# Nanobody substitutions against a DUF4825 domain-containing protein

The target was a DUF4825 domain-containing protein from Macrococcus.

Target sequence: MKIGGPPVNKLLIAITILLLSACGQQKVDNVDSLWKHKTEYVGDNSKVINILSEAGAKDIGDYKIKIESDKKPYGLKVNYENVKDMDPEQLEKLAAVTMGLVGNLERMQINADGKDYDYTIDEINKKFNKDVKDLSKDKQKLKSFLEK

Starting nanobody, numbered sequentially along the chain: QVQLVETGGGLVQPGGSLRLSCTASGFSFPGFTMNWVRQAPGKGLEWLSGINSDGDSTYYADSVKGRFTISRDNAKNTLYLQMNSLQPDDTAVYFCAKIFWTFLGVEVEDDIPDYWGQGTQVTVSS

Here is the predicted structure of the unmutated complex.
Amino acid sequence: MKIGGPPVNKLLIAITILLLSACGQQKVDNVDSLWKHKTEYVGDNSKVINILSEAGAKDIGDYKIKIESDKKPYGLKVNYENVKDMDPEQLEKLAAVTMGLVGNLERMQINADGKDYDYTIDEINKKFNKDVKDLSKDKQKLKSFLEK
Amino acid sequence: QVQLVETGGGLVQPGGSLRLSCTASGFSFPGFTMNWVRQAPGKGLEWLSGINSDGDSTYYADSVKGRFTISRDNAKNTLYLQMNSLQPDDTAVYFCAKIFWTFLGVEVEDDIPDYWGQGTQVTVSS
């Protein structure tokens, strides 16, 4: 269904925020920043991107995302265009933190090195033996999760 | 059906103020980042401002920073743009929109269509 307004093929809106990385190292222990960006909605683009960045997504490589919220369960695809260094455990933790901090997000797919890594909330909860949605409800649980 | 309906436009003298409203229906308005975009006569679209789903993060183009304030009321499914210190160059049709987004160097797509209002005319002249 189409709403009124000027016809456009694609409108690119660029909002650039300078990020200063810590000297020498970036870790998934930025508890305060992740906690600040928790959101109920996967459609909250800037919070979702901040969560991914602080959870380590950009340490793996350059990526783009696709939000899948047309119908439940809501999903998020992360497509890496290049990968520098990565292991599957990094991807699992990235998925756990992201699904834990984005309330209505229940599945993720990460494409890296020509492979698809698929995660559901149930699979992640089983892997980590906890309800990762609790990461958005208790800051100390988030801190403890990130320190492992 | 999705609707975005802008109101509050009109004729104002330079230095004046207007408040635009946009009422949304037919989609889960609280779940999305929302935007104001304008089109001046004979020009392309200019993104002005964006606000995240719960309203605690706001973003502005340099051309309007300090003069315009975006806000939202999710209980009323309404988006607002307070425009102060208006100048003739602000003359345009102003649109409320849910649109494509690029943030921190990351391209964002989604699987639902962009939504646009029909626009409201703002004219700044003496």

None of these nanobodies was made or assayed, so all structures and binding effects are predictions.

## 1. P30→G

With P30→G applied, predicted binding was maintained. Both proline and glycine at this CDR1 position only grazed target Y41. A few contacts elsewhere were rearranged, and the starting design remained the parent.

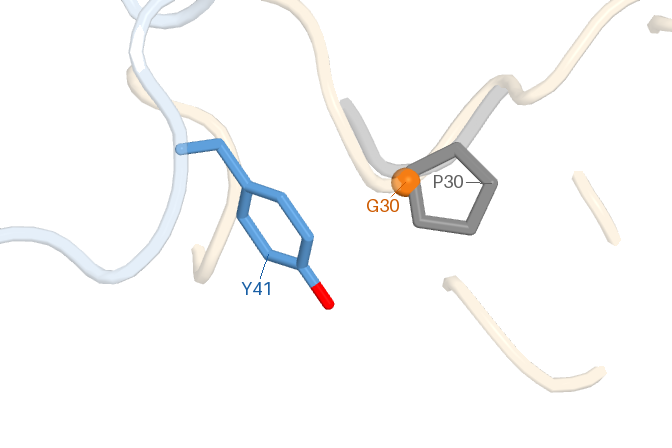
P30→G beside target Y41, with the old side chain in gray, the new one in orange and target residues in blue. Dashes in these pictures mark polar contacts in a single prediction; only those that persist from model to model count as bonds in the text.

## 2. G31→R and D111→R

For the G31→R, D111→R variant, predicted affinity improved. Where glycine had made only glancing contacts, binder R31 packed against target Y41 and formed a backbone hydrogen bond with target D44. In CDR3, R111 gained salt bridges to target E68 and D70, although it lay near target R107. The pose shifted, bringing binder F32 and T33 onto the target's G43–D44 loop. Neither substitution was tested alone, and both were carried forward.

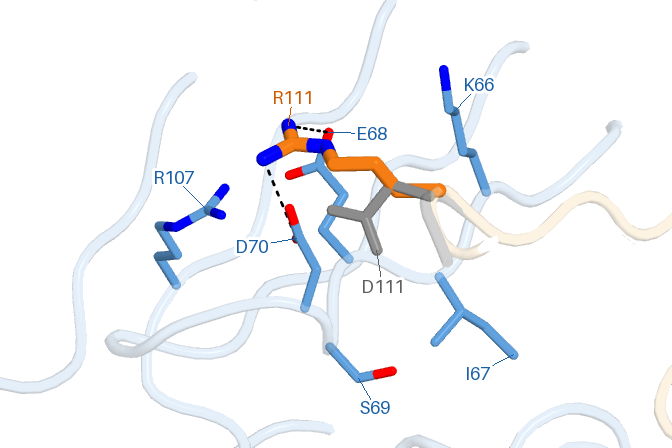
D111→R with target I67, E68, D70 and R107.

## 3. T33→V

On substituting T33→V, predicted binding fell sharply. In the parent, this CDR1 threonine hydrogen-bonded with target G43, D44, N45 and S46, whereas the variant could not be placed reliably. Valine is similar in size but lacks the hydroxyl, suggesting that this polar site depended on side-chain hydrogen bonds. The parent was kept.

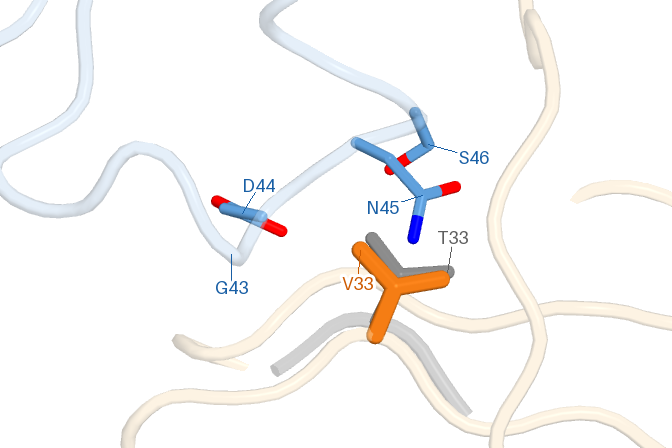
T33→V laid onto the parent's pose, with target G43, D44, N45 and S46.

## 4. F103→M

The binder received F103→M, and the outcome was a large predicted decline. The CDR3 phenylalanine had rested against target S46 and I49, and no dependable binding mode emerged with methionine. A flexible chain probably covered this helix surface less well than a flat ring. Binder F103 was retained.

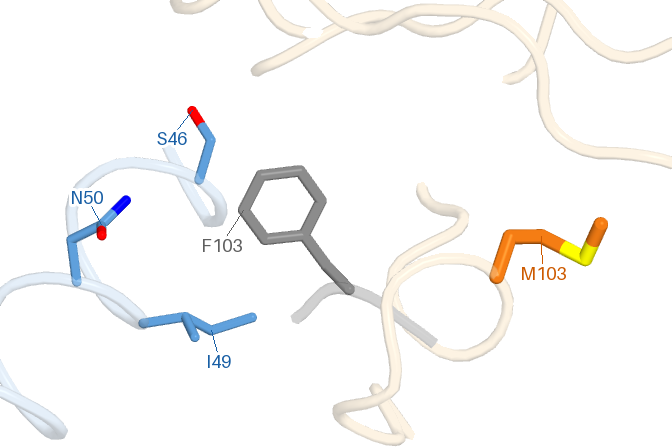
F103→M laid onto the parent's pose, with target S46, I49 and N50.

## 5. N52→Q and E107→W

With N52→Q and E107→W applied, modelled binding was greatly reduced. Binder N52, in CDR2, had hydrogen-bonded to target D44 and contacted target K47, while CDR3 residue E107 had formed a salt bridge with target K64. The variant had no reliable pose, and either substitution could have been responsible. Both were dropped.

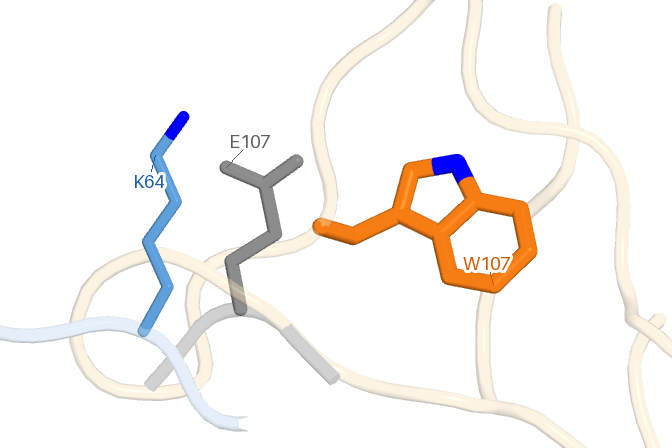
E107→W laid onto the parent's pose, beside target K64.

## 6. W101→P

For the W101→P variant, computed affinity improved. Neither residue at this CDR3 position touched the target consistently, so contacts did not explain the gain. Proline may have restricted the loop to a favorable shape. This variant became the parent.

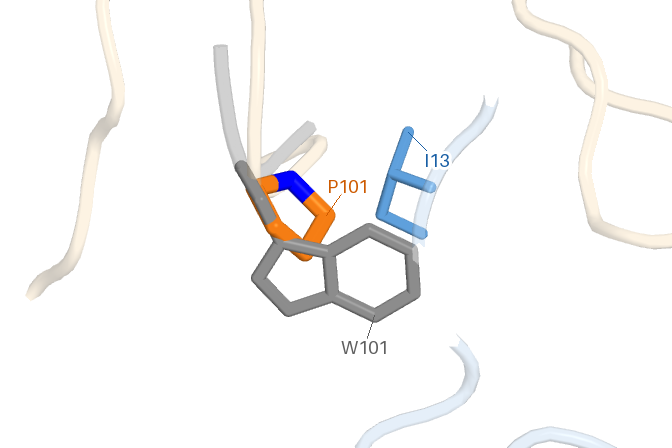
W101→P near target I13, with the old binder laid onto the new pose.

## 7. N52→L and P101→G

After N52→L and P101→G, predicted binding went down steeply. Binder N52 had lain against target K47, P101 had no stable contact, and the variant's placement was uncertain. A hydrophobic residue beside a charged patch, a more flexible CDR3, or both might have caused the loss. The parent was unchanged.

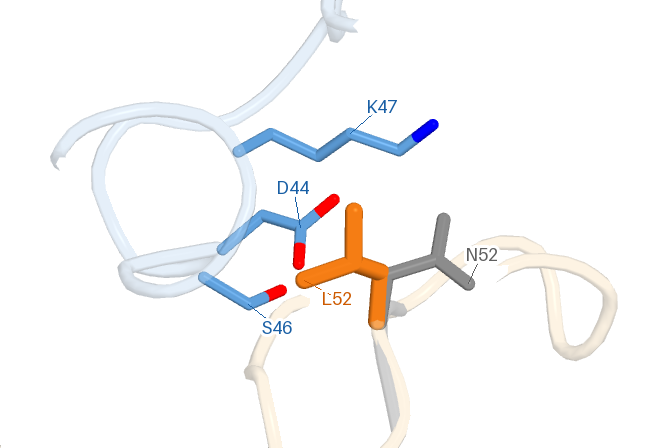
N52→L laid onto the parent's pose, with target D44, S46 and K47.

## 8. G105→H and P113→W

Two CDR3 substitutions, G105→H and P113→W, produced a large decline in expected binding. Neither original residue had a persistent target contact. Binder H105 reached target Y63, while W113 found no partner. The pose moved, costing binder E109 its backbone hydrogen bond to target I67 and binder T33 its packing against target S46. Neither substitution was kept.

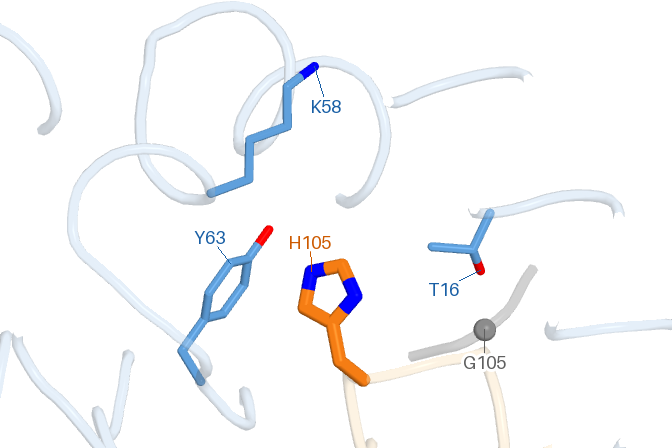
G105→H with target T16, K58 and Y63, the old binder laid onto the new pose.

## 9. F32→L and D56→F

With F32→L and D56→F applied, predicted binding was much weaker. The pair removed a CDR1 ring that lay against target G43 and a CDR2 carboxylate that paired with target K47. No convincing pose remained, and the two losses could not be separated. The parent was retained.

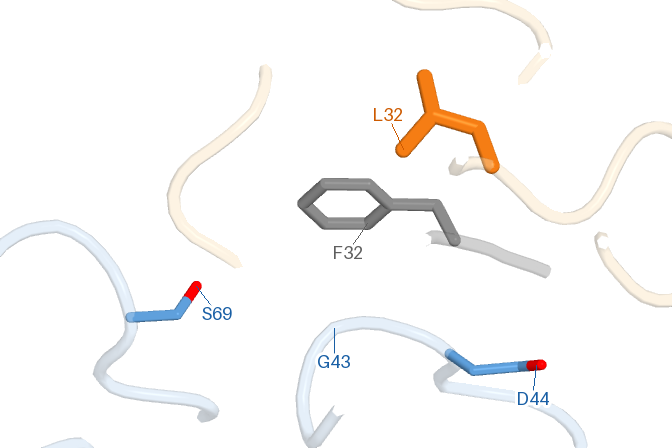
F32→L with target G43, D44 and S69.

## 10. N52→S and Y59→R

For the N52→S, Y59→R variant, modelled affinity declined. In CDR2, S52 preserved the contact with target K47, but R59 lost the tyrosine's packing against target S46. Binder D54 gained a salt bridge to target K47, while binder R111 lost its backbone bond to target I67. The pair was not adopted.

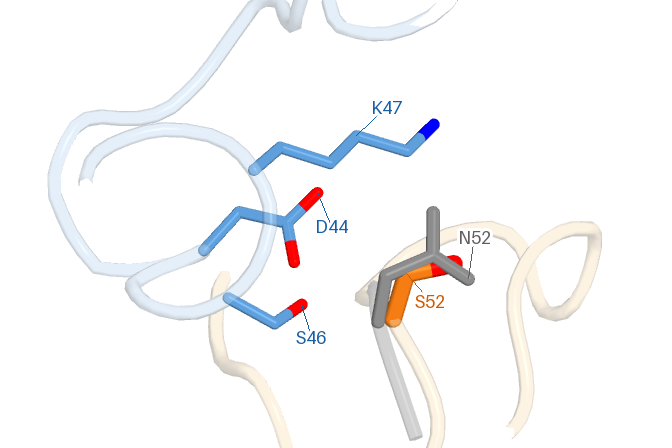
N52→S with target D44, S46 and K47.

## 11. S53→R

On substituting S53→R, computed binding dropped sharply. This CDR2 serine had sat against target D44, hydrogen-bonding through both backbone and side chain. Arginine yielded no trustworthy pose, probably because its bulk outweighed any attraction to the aspartate. Serine stayed.

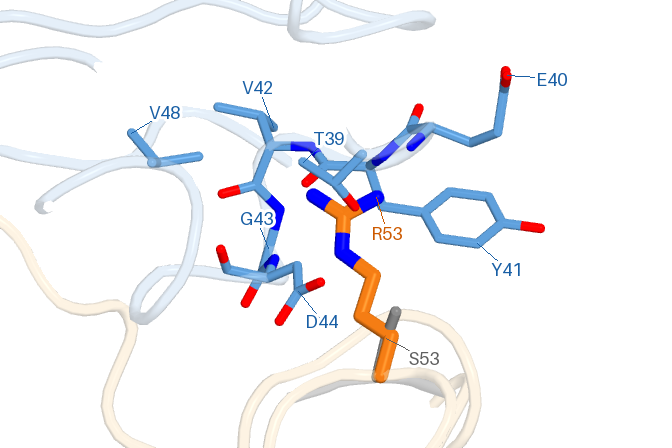
S53→R laid onto the parent's pose, with target Y41, G43, D44 and their neighbors.

## 12. N52→W and E107→D

The binder received N52→W and E107→D, and the outcome was a large predicted decline. The original residues had contacted target K47 and K64, respectively, but the variant could not be positioned with confidence. Tryptophan may have crowded the CDR2 interface, although the shorter reach of aspartate could also have contributed. Both were discarded.

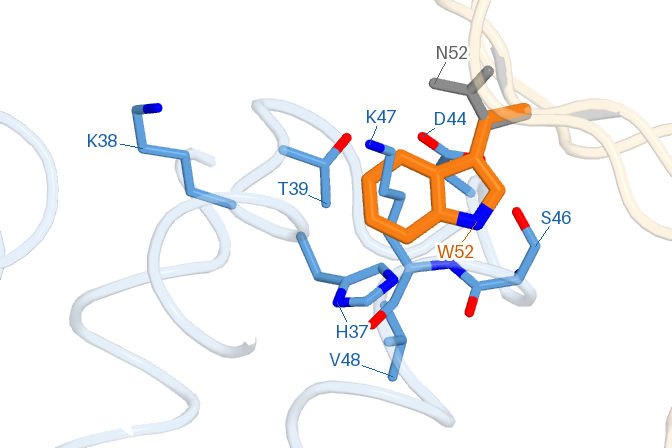
N52→W laid onto the parent's pose, with target D44, S46, K47 and nearby residues.

## 13. N52→S

With N52→S applied alone, predicted binding was enhanced. Like asparagine, serine contacted target K47, which exchanged a hydrogen bond with binder S57 for a salt bridge with binder D54. The smaller residue may have made room for that pairing. Because step 10 shared the same parent, its decline pointed to Y59→R. N52→S was carried forward.

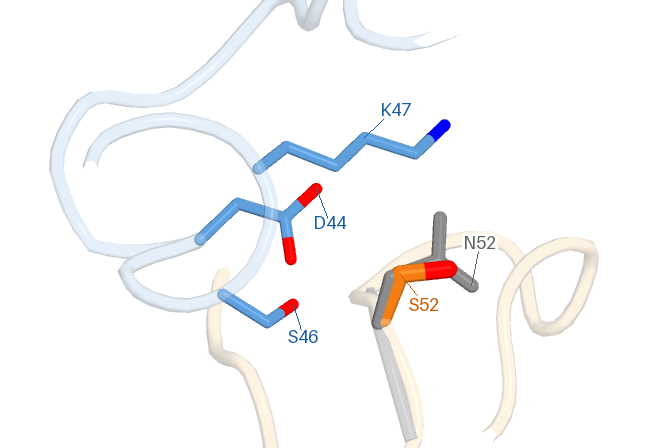
N52→S beside target D44, S46 and K47.

## 14. P30→G

For the P30→G variant of the new parent, predicted affinity held steady. As in step 1, either residue only brushed target Y41, consistent with a peripheral position. Proline was retained.

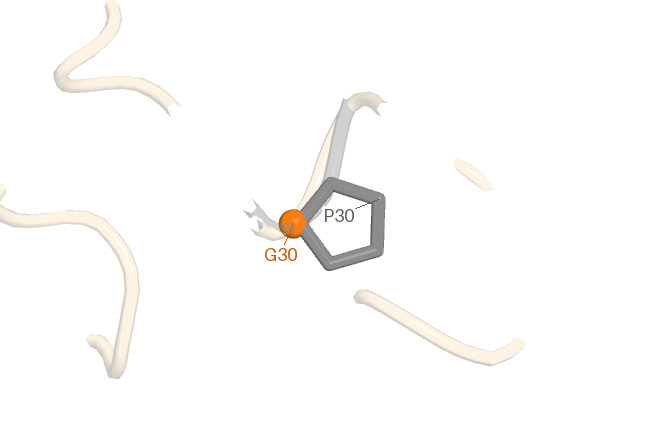
P30→G, with the old binder laid onto the new pose and no target residue close enough to draw.

## 15. D110→S, R111→D and I112→K

After D110→S, R111→D and I112→K in CDR3, expected binding went up. Binder S110 largely withdrew from target I67. The restored D111 kept the backbone bond to target I67 and traded arginine's salt bridges for hydrogen bonds to the backbone of target S69 and D70. Binder K112 lay against target D70 as isoleucine had, possibly with a better charge match. The pose shifted, and framework W116 met target V8. All three substitutions entered the parent, with their individual effects unresolved.

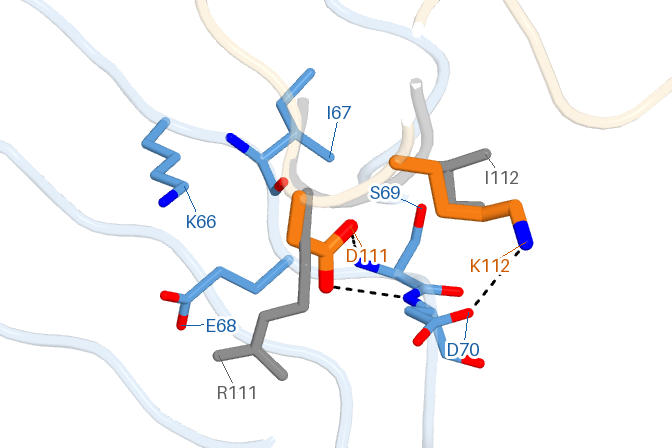
R111→D and I112→K with target K66 through D70, the old binder laid onto the new pose.

## 16. L104→G, K112→S and P113→K

Three CDR3 substitutions, L104→G, K112→S and P113→K, left predicted binding about the same. Binder position 104 exchanged packing against target L20 and I49 for a backbone hydrogen bond to target I17. Binder S112 lost the contact with target D70, and K113 had no lasting partner. In the altered pose, binder T33 left target S46 while binder R31 bonded to target Y74. Gains and losses apparently balanced, and the parent was kept.

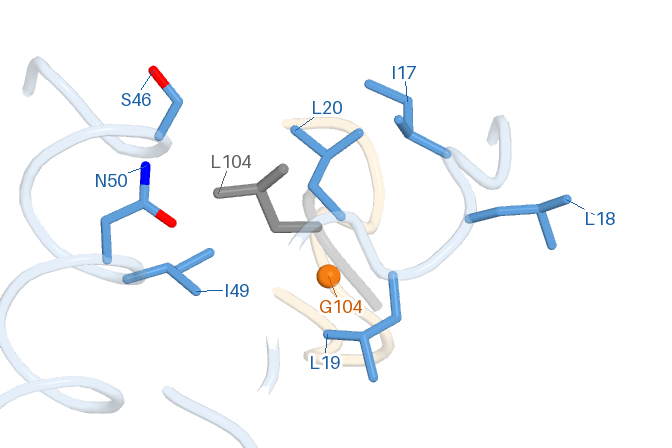
L104→G with target I17, L20, I49 and adjacent residues.

## 17. E107→V

With E107→V applied, modelled binding was maintained. Both residues packed against target K64 and formed a backbone hydrogen bond with target I65. The earlier salt bridge to target K64 was already absent in this parent, which may explain why the charge was dispensable. Glutamate was retained.

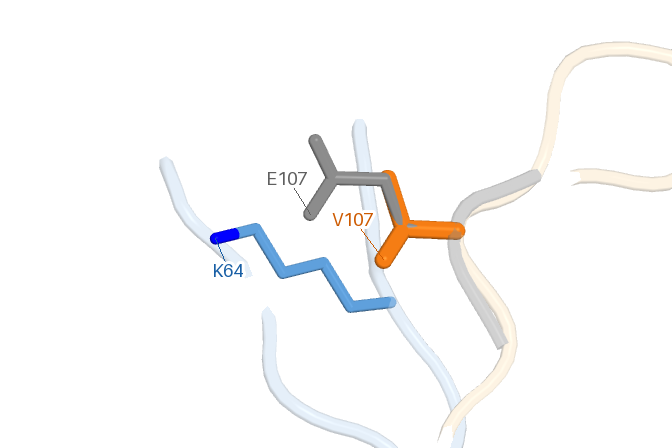
E107→V beside target K64.

## The best design and what the target favors

The step 15 variant ranked best, with a confidently modelled interface and far better predicted binding than the start. It carried G31→R, N52→S, W101→P, D110→S and I112→K.

Final sequence: QVQLVETGGGLVQPGGSLRLSCTASGFSFPRFTMNWVRQAPGKGLEWLSGISSDGDSTYYADSVKGRFTISRDNAKNTLYLQMNSLQPDDTAVYFCAKIFPTFLGVEVESDKPDYWGQGTQVTVSS

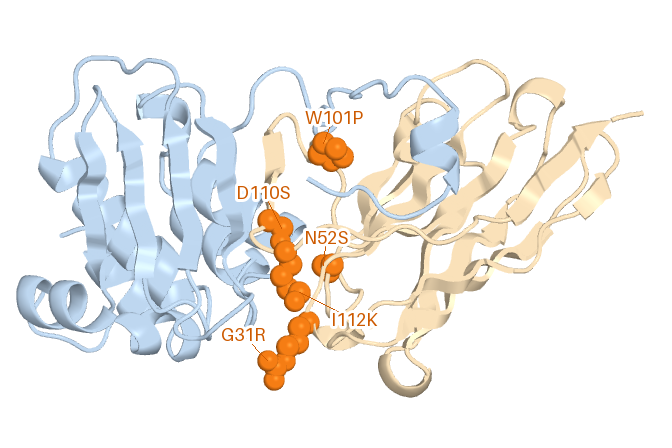
The final complex, with the target in pale blue, the binder in pale orange and side chains that differ from the start as orange spheres.

The predictions favored small polar binder residues against target G43–K47: threonine at 33 and serines at 52 and 53. Around them, binder D54 and D56 paired with target K47, and Y59 was preferred over arginine against the target helix. Binder R31 and F32 covered target Y41 and G43, though neither was varied alone.

In CDR3, the models favored an aromatic ring at 103 against target S46 and I49, and proline over tryptophan at the non-contacting position 101. Binder V106 and V108 supplied hydrophobic packing on target I65. Binder positions 107, 109 and 111 paired with the target strand at I65 and I67 through their backbones, and 107 tolerated valine.

The predictions argued against removing the hydroxyl at binder 33, replacing the ring at 103 with methionine, or putting arginine at 53 or 59. Larger residues at 52, the combined loss of F32 and D56, and bulky replacements for G105 and P113 were also disfavored, although that evidence came only from paired substitutions.